Substitutions in a minibinder against a CoA-binding domain-containing protein

The starting design was an 83-residue minibinder that laid two helices and their connecting loop against its target, a CoA-binding domain-containing protein. Every structure and binding verdict here came from computation, not experiment.

Target sequence: MKTLVIGATTNKERYAYKAIHSLVDKSHQVVAIGVKPGMALDVIIETEKLPFKGIDTVTLYINPKVQQEYYEYIVSLHPRRVIFNPGTENPEFYSILEKNNIQYEVACTLVLLATNQY

Starting binder sequence: SNETPRERRRRELREQIRALKKLLPEMKELYAAQAARVAAAGGRNLNDPSYPLSLIQELEMAGDAIDYIRAALRRVRRQLAAA

This is the structural model for those sequences.
């Protein structure tokens, strides 16, 4: 499933990188947005809110304050779901997603992948 | 394979347990690395709003992920015992 990772990094010691690695290992198509340009495996890290098409899942590795800048953008992508990883929970954003008929899930992406629930 | 649905479910649950047991030490290493970064910062950048995650938020996120993995292990082990 085509996945947008927001909060992507080239730092192998960060769990957003581990998430990209696991998504690629399980043959998911990955696009990524982060604060610095670079590559995580073969995934280019974009620094701008590009109008990606066909996004099934958005997985968040950004805090709720940073998420405020992404509300309209993520809604414009019309994903099937948004995943709030531990530490990114945002009830305000849940309400926005609900009003726009976008599903969301409070879950650890790495656990979903490890348990074949992704 | 002539695996029954029950045998398939049990095998899949065991595979999930193995994957989670591998993931847990990897996340503990990440937590330790983030804790060291927080300690080294000496109060700097702990709550800097210009970063998408502060050093403290990164540490908290890693800790929460470990808790999530432990909870998932308990859940899958319970599912296996009931299968």
């Amino acid at each position: 499933m085509k996945t947008l990772v927001i909060g992507a990094t080239t730092n192998k010691e960060r769990y957003a990188y581990k998430a990209i690695h696991s998504l690629v290992d399980k043959s998911h198509q990955v696009v990524a947005i982060g604060v610095k340009p670079g590559m995580a495996l073969d995934v280019i890290i974009e620094t701008e809110k590009l109008p990606f098409k066909g996004i099934d899942t958005v997985t968040l590795y950004i805090n709720p304050k940073v998420q405020q800048e992404y509300y309209e953008y993520i809604v414009s992508l019309h994903p099937r779901r948004v995943i709030f990883n531990p530490g990114t929970e945002n009830p305000e954003f849940y309400s926005i997603l609900e009003k726009n008929n976008i599903q969301y899930e409070v879950a650890c992406t790495l656990v979903l992948l490890a348990t074949n629930q992704y | 394979s002539n695996e029954t649905p029950r045998e398939r479910r049990r095998r899949e649950l065991r595979e999930q347990i193995r994957a989670l047991k591998k993931l847990l030490p990897e996340m503990k290493e990440l937590y330790a690395a983030q804790a060291a970064r927080v300690a080294a910062a000496g109060g700097r950048n702990l709550n800097d709003p210009s970063y998408p995650l502060s050093l403290i938020q990164e540490l908290e996120m890693a800790g929460d992920a470990i808790d999530y993995i432990r909870a998932a292990l308990r859940r899958v082990r319970r599912q296996l015992a009931a299968a």

Helix 1 ran from target Thr115 and Ala114 past target Leu110 to target Tyr15 and Glu13. The loop met target Val35, Ile62 and Asn63, while helix 2 touched target Arg14, Tyr15, Pro86 and Val111. Below, residues belong to the binder unless marked as the target's, and the baseline is the best design so far.

1. The substitutions p.Leu23Gly and p.Glu26Gln altered helix 1, where Leu23 rested on target Leu110 and Glu26 grazed target Lys18. With this pair, predicted binding suffered greatly. The complex could not be modelled reliably, but glycine may have cost both a nonpolar contact and helix stability.

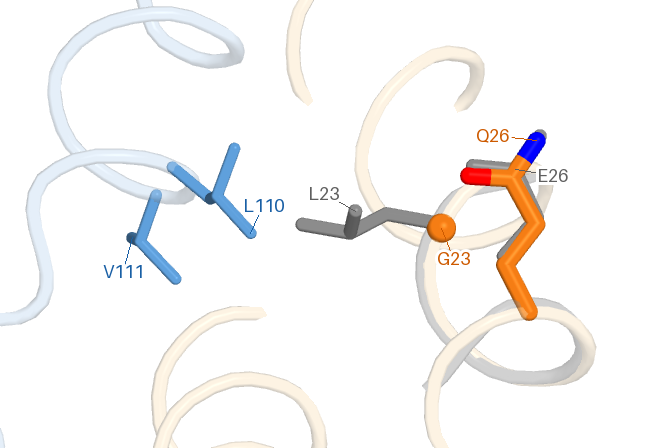
The p.Leu23Gly and p.Glu26Gln variant laid onto the baseline pose near target Leu110 and Val111, with old side chains gray, new ones orange and target residues blue. Here and below, any dashes link polar atoms that lie close in one sampled model; the description keeps to bonds found in a majority of the models.

2. In p.Met27Glu and p.Leu30Asp, acids replaced two residues lying against target Tyr15; Leu30 also touched target Glu13. The computed verdict was destabilizing for binding. Glu27 hydrogen-bonded to target Tyr15 and Asp30 paired with target Lys18, but Gln16 and Ala19 lost their contacts. The new polar bonds apparently did not repay the lost packing.

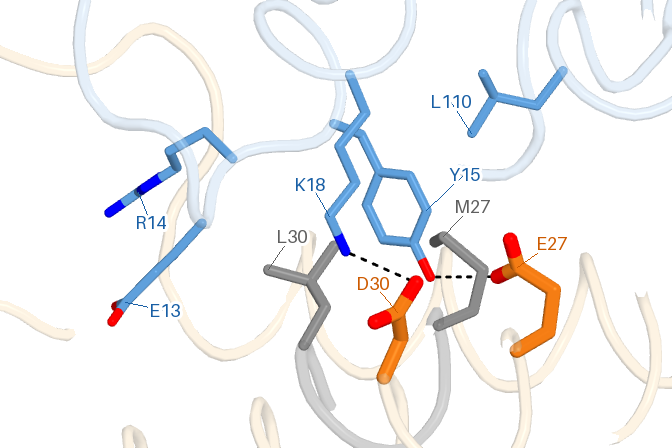
The substitutions p.Met27Glu and p.Leu30Asp beside target Glu13, Tyr15 and Lys18.

3. This variant combined p.Met27Ile with p.Ala72Gly. Met27 had contacted target Tyr15, and Ala72, in helix 2, had brushed target Val111. The predicted binding outlook was negative. Ile27 only skimmed target Leu110, Gly72 had no lasting contact, and Tyr68 left target Pro86. Lost packing or a more flexible helix could have been responsible.

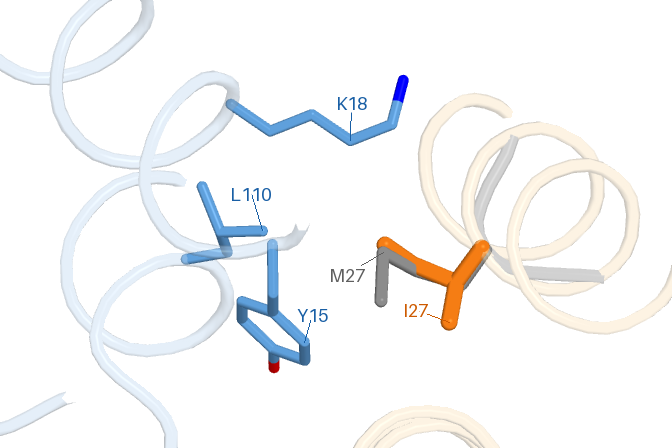
The substitution p.Met27Ile near target Tyr15, Lys18 and Leu110.

4. In helix 2, p.Asp64Leu and p.Arg75Thr replaced an aspartate lying on target Pro86 and an arginine just reaching target Gln117. The pair was predicted to be strongly affinity-enhancing, and the variant became the baseline. Leu64 still covered the proline, Thr75 had no regular partner, and Glu26 gained a salt bridge to target Lys18. Leucine probably suited the nonpolar ring better than a charge that prefers water, although neither substitution was tested alone.

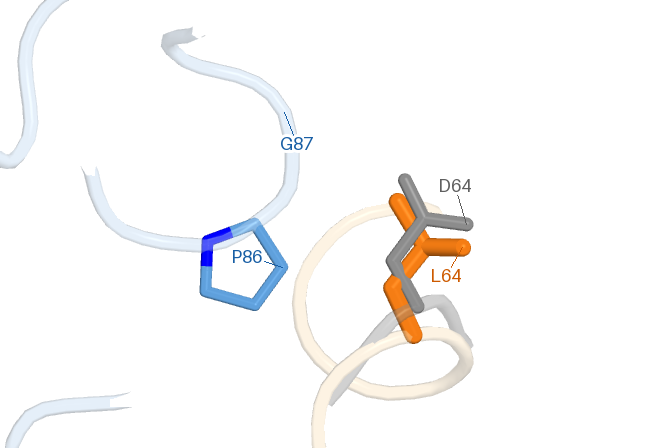
The substitution p.Asp64Leu beside target Pro86 and Gly87.

5. Next came p.Gln16Phe and p.Pro49Ile. Gln16, in helix 1, had hydrogen-bonded to the backbone of target Thr115, and loop residue Pro49 had lightly touched target Asn63, Lys65 and Val66. Here, modelled binding suffered badly. Phe16 met target Thr115 and Gln117, and Ile49 met target Lys65, but the hydrogen bond vanished and Ala19 and Leu20 left target Ala114. The bulky ring may have lifted this end of the helix.

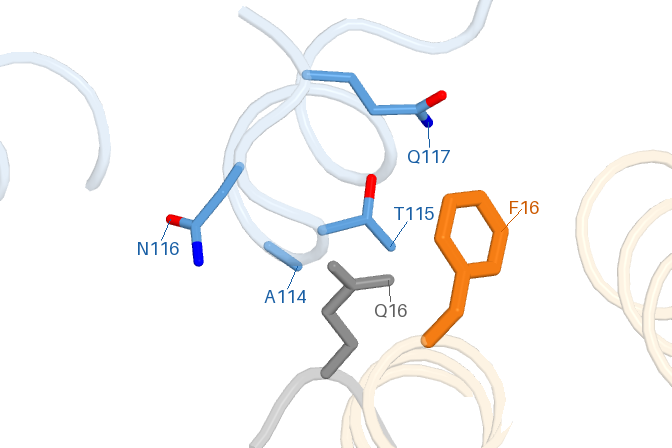
The substitution p.Gln16Phe near target Ala114, Thr115 and Gln117.

6. With p.Arg37Met and p.Leu53Phe, the changes fell on a helix 1 salt bridge to target Glu13 and a loop contact with target Tyr61. The computed verdict was roughly neutral for binding, so the baseline stood. Met37 grazed target Glu13 and Phe53 grazed target Asn63. A new hydrogen bond from Gln34 to the backbone of target Glu13 perhaps offset the losses.

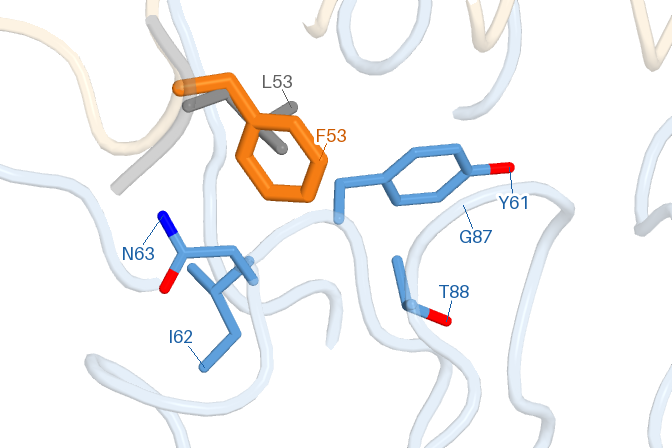
The substitution p.Leu53Phe near target Tyr61, Ile62 and Asn63.

7. The substitutions p.Met61Val and p.Ala65Thr changed two helix 2 residues touching target Tyr15; Met61 also reached target Tyr61 and Asn85. The modelled outlook for binding was negative. Both replacements kept the contact with target Tyr15, but valine missed the other two partners. It was probably too short, and both new residues are beta-branched, a shape that helices disfavor.

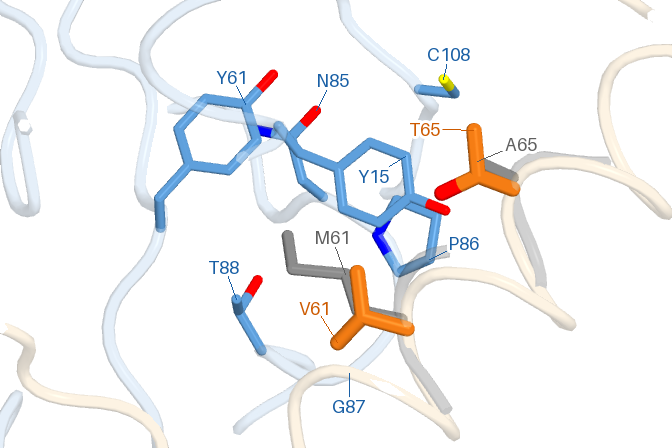
The substitutions p.Met61Val and p.Ala65Thr among target Tyr15, Tyr61, Asn85 and Pro86.

8. Also in helix 2, p.Glu58Ile and p.Ile69Tyr replaced a salt-bridge partner of target Arg14 and a residue seated on target Val111. They were predicted to be sharply affinity-reducing. Both positions kept their neighbors, but the Glu58 bridge disappeared, Met61 left target Tyr15 and Leu20 left target Ala114. Although Asp48 now paired with target Arg14, the lost charge or added bulk may have shifted the binder.

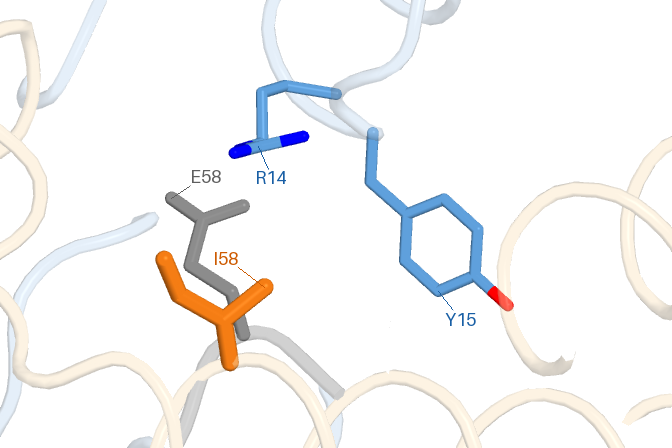
The substitution p.Glu58Ile beside target Arg14 and Tyr15.

9. In p.Leu23Tyr and p.Leu64Ile, the leucines on target Leu110 and Pro86, respectively, were replaced. On this change, predicted binding suffered severely. Tyr23 touched target Leu110 and Ala114 and hydrogen-bonded to target Ser22, while Ile64 stayed on the proline. These contacts did not explain the result.

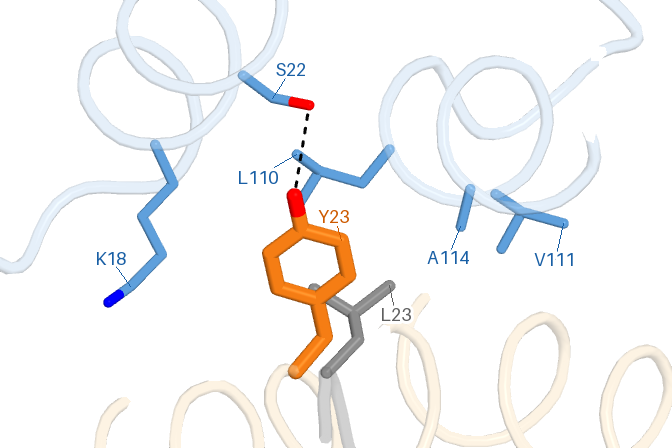
The substitution p.Leu23Tyr among target Ser22, Leu110 and Ala114.

10. The pair p.Met27Tyr and p.Met61Val altered both methionines contacting target Tyr15. The computed verdict was heavily destabilizing for binding. No dependable pose emerged, so it remained a guess that a rigid ring and a short branch fitted less well than two flexible chains.

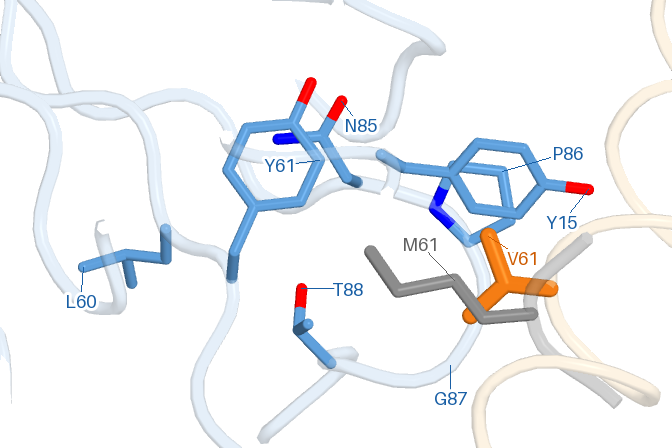
The substitution p.Met61Val with target Tyr15, Tyr61 and Asn85.

11. This variant carried p.Gln16Met and p.Met61Ala. Gln16 had bonded to target Thr115, and Met61 had spanned target Tyr15, Tyr61 and Asn85. The expected effect on binding was negative. Met16 touched the threonine without a hydrogen bond, and Ala61 reached only target Tyr15 and Pro86. Either the missing bond or the shorter reach could have mattered.

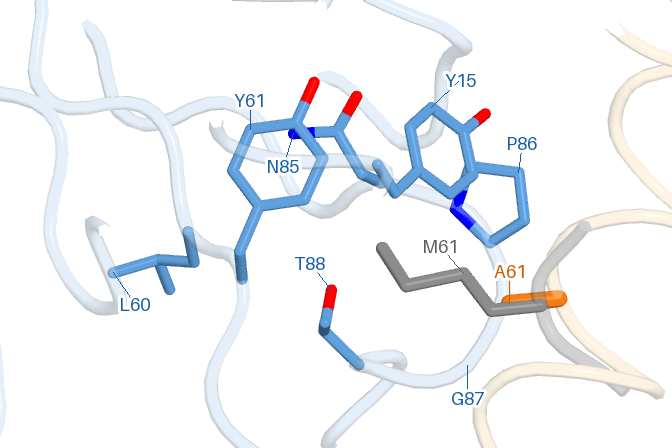
The substitution p.Met61Ala near target Tyr15, Tyr61 and Pro86.

12. The substitutions p.Glu26Ser and p.Leu53Phe replaced the glutamate paired with target Lys18 and the leucine against target Tyr61. They were predicted to be about affinity-neutral and were not kept. Ser26 hydrogen-bonded to the lysine, and Phe53 lay along target Tyr61, Ile62 and Asn63, plausibly an even trade.

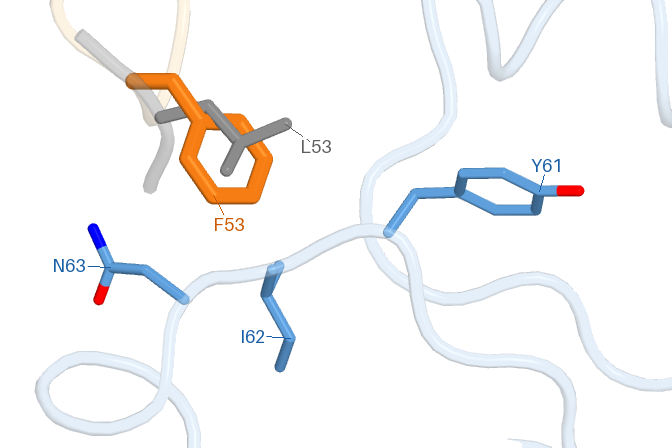
The substitution p.Leu53Phe beside target Tyr61, Ile62 and Asn63.

13. With p.Glu58Phe and p.Ala65Leu, larger nonpolar residues replaced the acid bridging to target Arg14 and the alanine against target Tyr15. In this case, computed binding suffered greatly. The binder could not be placed with confidence. Phenylalanine cannot form the salt bridge, and leucine may have crowded the tyrosine.

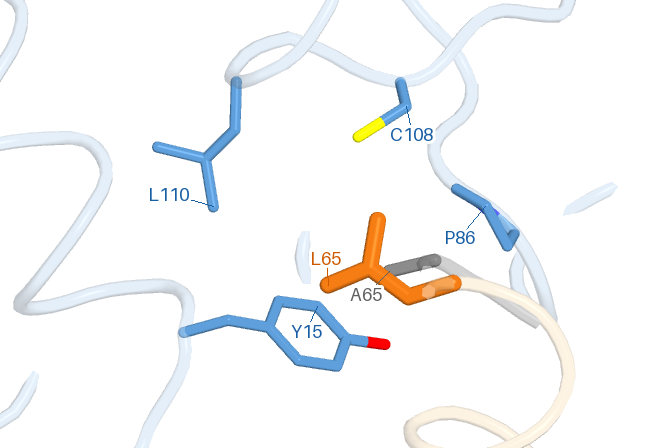
The substitution p.Ala65Leu with target Tyr15, Pro86, Cys108 and Leu110.

14. The pair p.Ser50Asp and p.Gln57Glu changed a loop serine with no consistent partner and a helix 2 glutamine hydrogen-bonded to target Asn63. The computed verdict was stabilizing for binding, and this variant became the baseline. Asp50 formed a salt bridge with target Lys36, and Glu57 kept the hydrogen bond. Asp48 also paired with target Arg14, and Tyr51 settled onto target Thr9 and Arg14. Complementary charges probably anchored the loop, though the two substitutions' effects could not be separated.

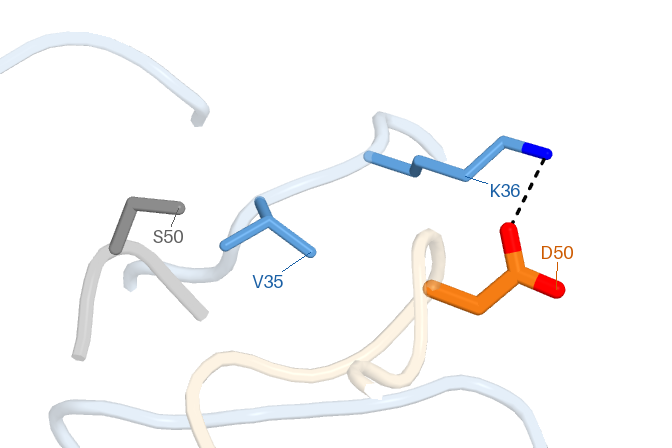
The substitution p.Ser50Asp near target Val35 and Lys36, with the old binder laid onto the new pose.

15. In p.Leu30Ser and p.Glu57Asn, shorter residues replaced a leucine covering target Glu13, Arg14 and Tyr15 and the glutamate bonded to target Asn63. The predicted binding outlook was strongly negative. Ser30 hydrogen-bonded to the backbone of target Glu13, but Asn57 scarcely reached its partner, Glu26 lost target Lys18 and Leu20 lost target Ala114. Reduced packing and reach may both have contributed.

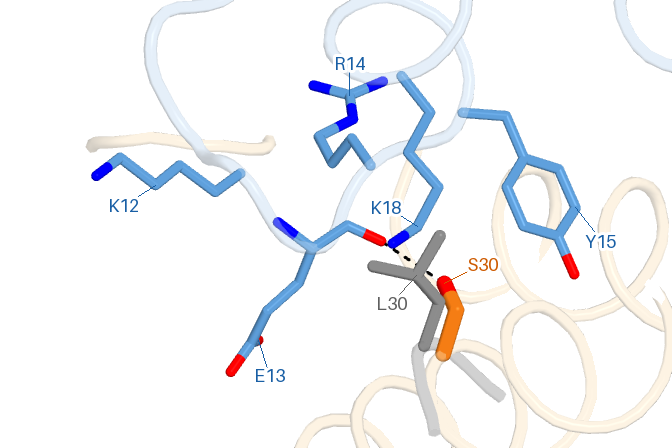
The substitution p.Leu30Ser near target Glu13, Arg14, Tyr15 and Lys18.

16. The substitutions p.Tyr51Ile and p.Glu57Thr replaced the loop's ring on target Thr9, Arg14 and Ala16 and the hydrogen-bond partner of target Asn63. They were predicted to be affinity-reducing. Ile51 made no lasting contact, Thr57 only brushed the asparagine, and Asp48 and Asp50 lost their salt bridges. The tyrosine may have helped position the whole loop.

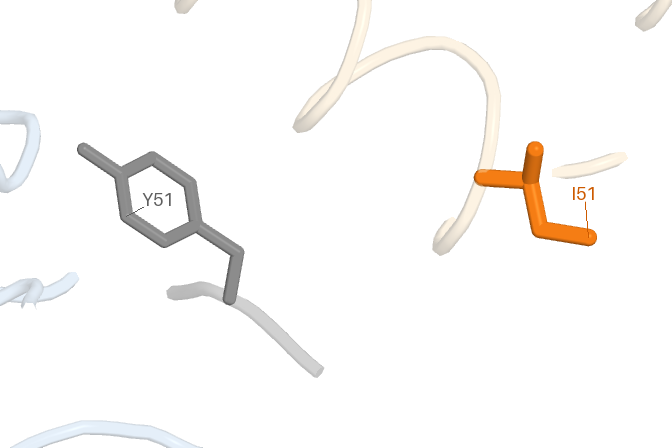
The substitution p.Tyr51Ile, with the old binder laid onto the new pose.

The best design overall was variant 14, carrying p.Ser50Asp, p.Gln57Glu, p.Asp64Leu and p.Arg75Thr. Its interface was modelled with confidence, and its predicted binding was far better than that of the starting design.

Final binder sequence: SNETPRERRRRELREQIRALKKLLPEMKELYAAQAARVAAAGGRNLNDPDYPLSLIEELEMAGLAIDYIRAALRTVRRQLAAA

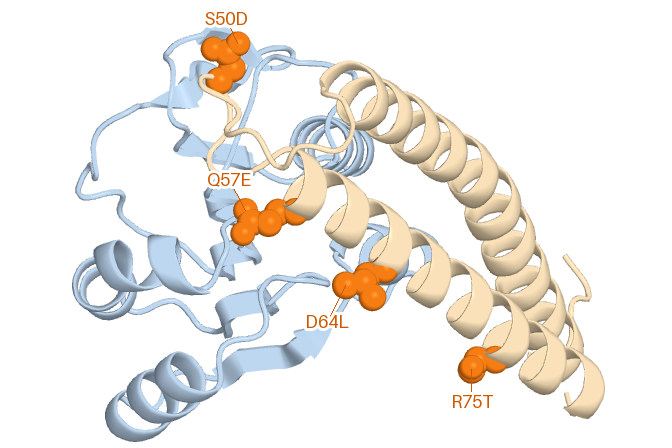
The final complex, with the target pale blue, the binder pale orange and side chains that differ from the start as orange spheres.

Because substitutions came in pairs, the lessons for single positions remained inferences. The predictions favored a nonpolar core: Leu23 on target Leu110; Met27, Leu30, the long Met61 and the small Ala65 around target Tyr15; Leu64 on target Pro86; and Ile69 on target Val111. Around it, they favored acids at 48 and 58 for target Arg14 and at 50 for target Lys36, tyrosine at 51, glutamine at 16, and a polar residue at 57 long enough to reach target Asn63. Positions 26, 37 and 53 tolerated some change. The predictions argued against glycine in the helices, shortened or charged residues around target Tyr15, and bulky rings at 16, 23, 27, 58 or 69.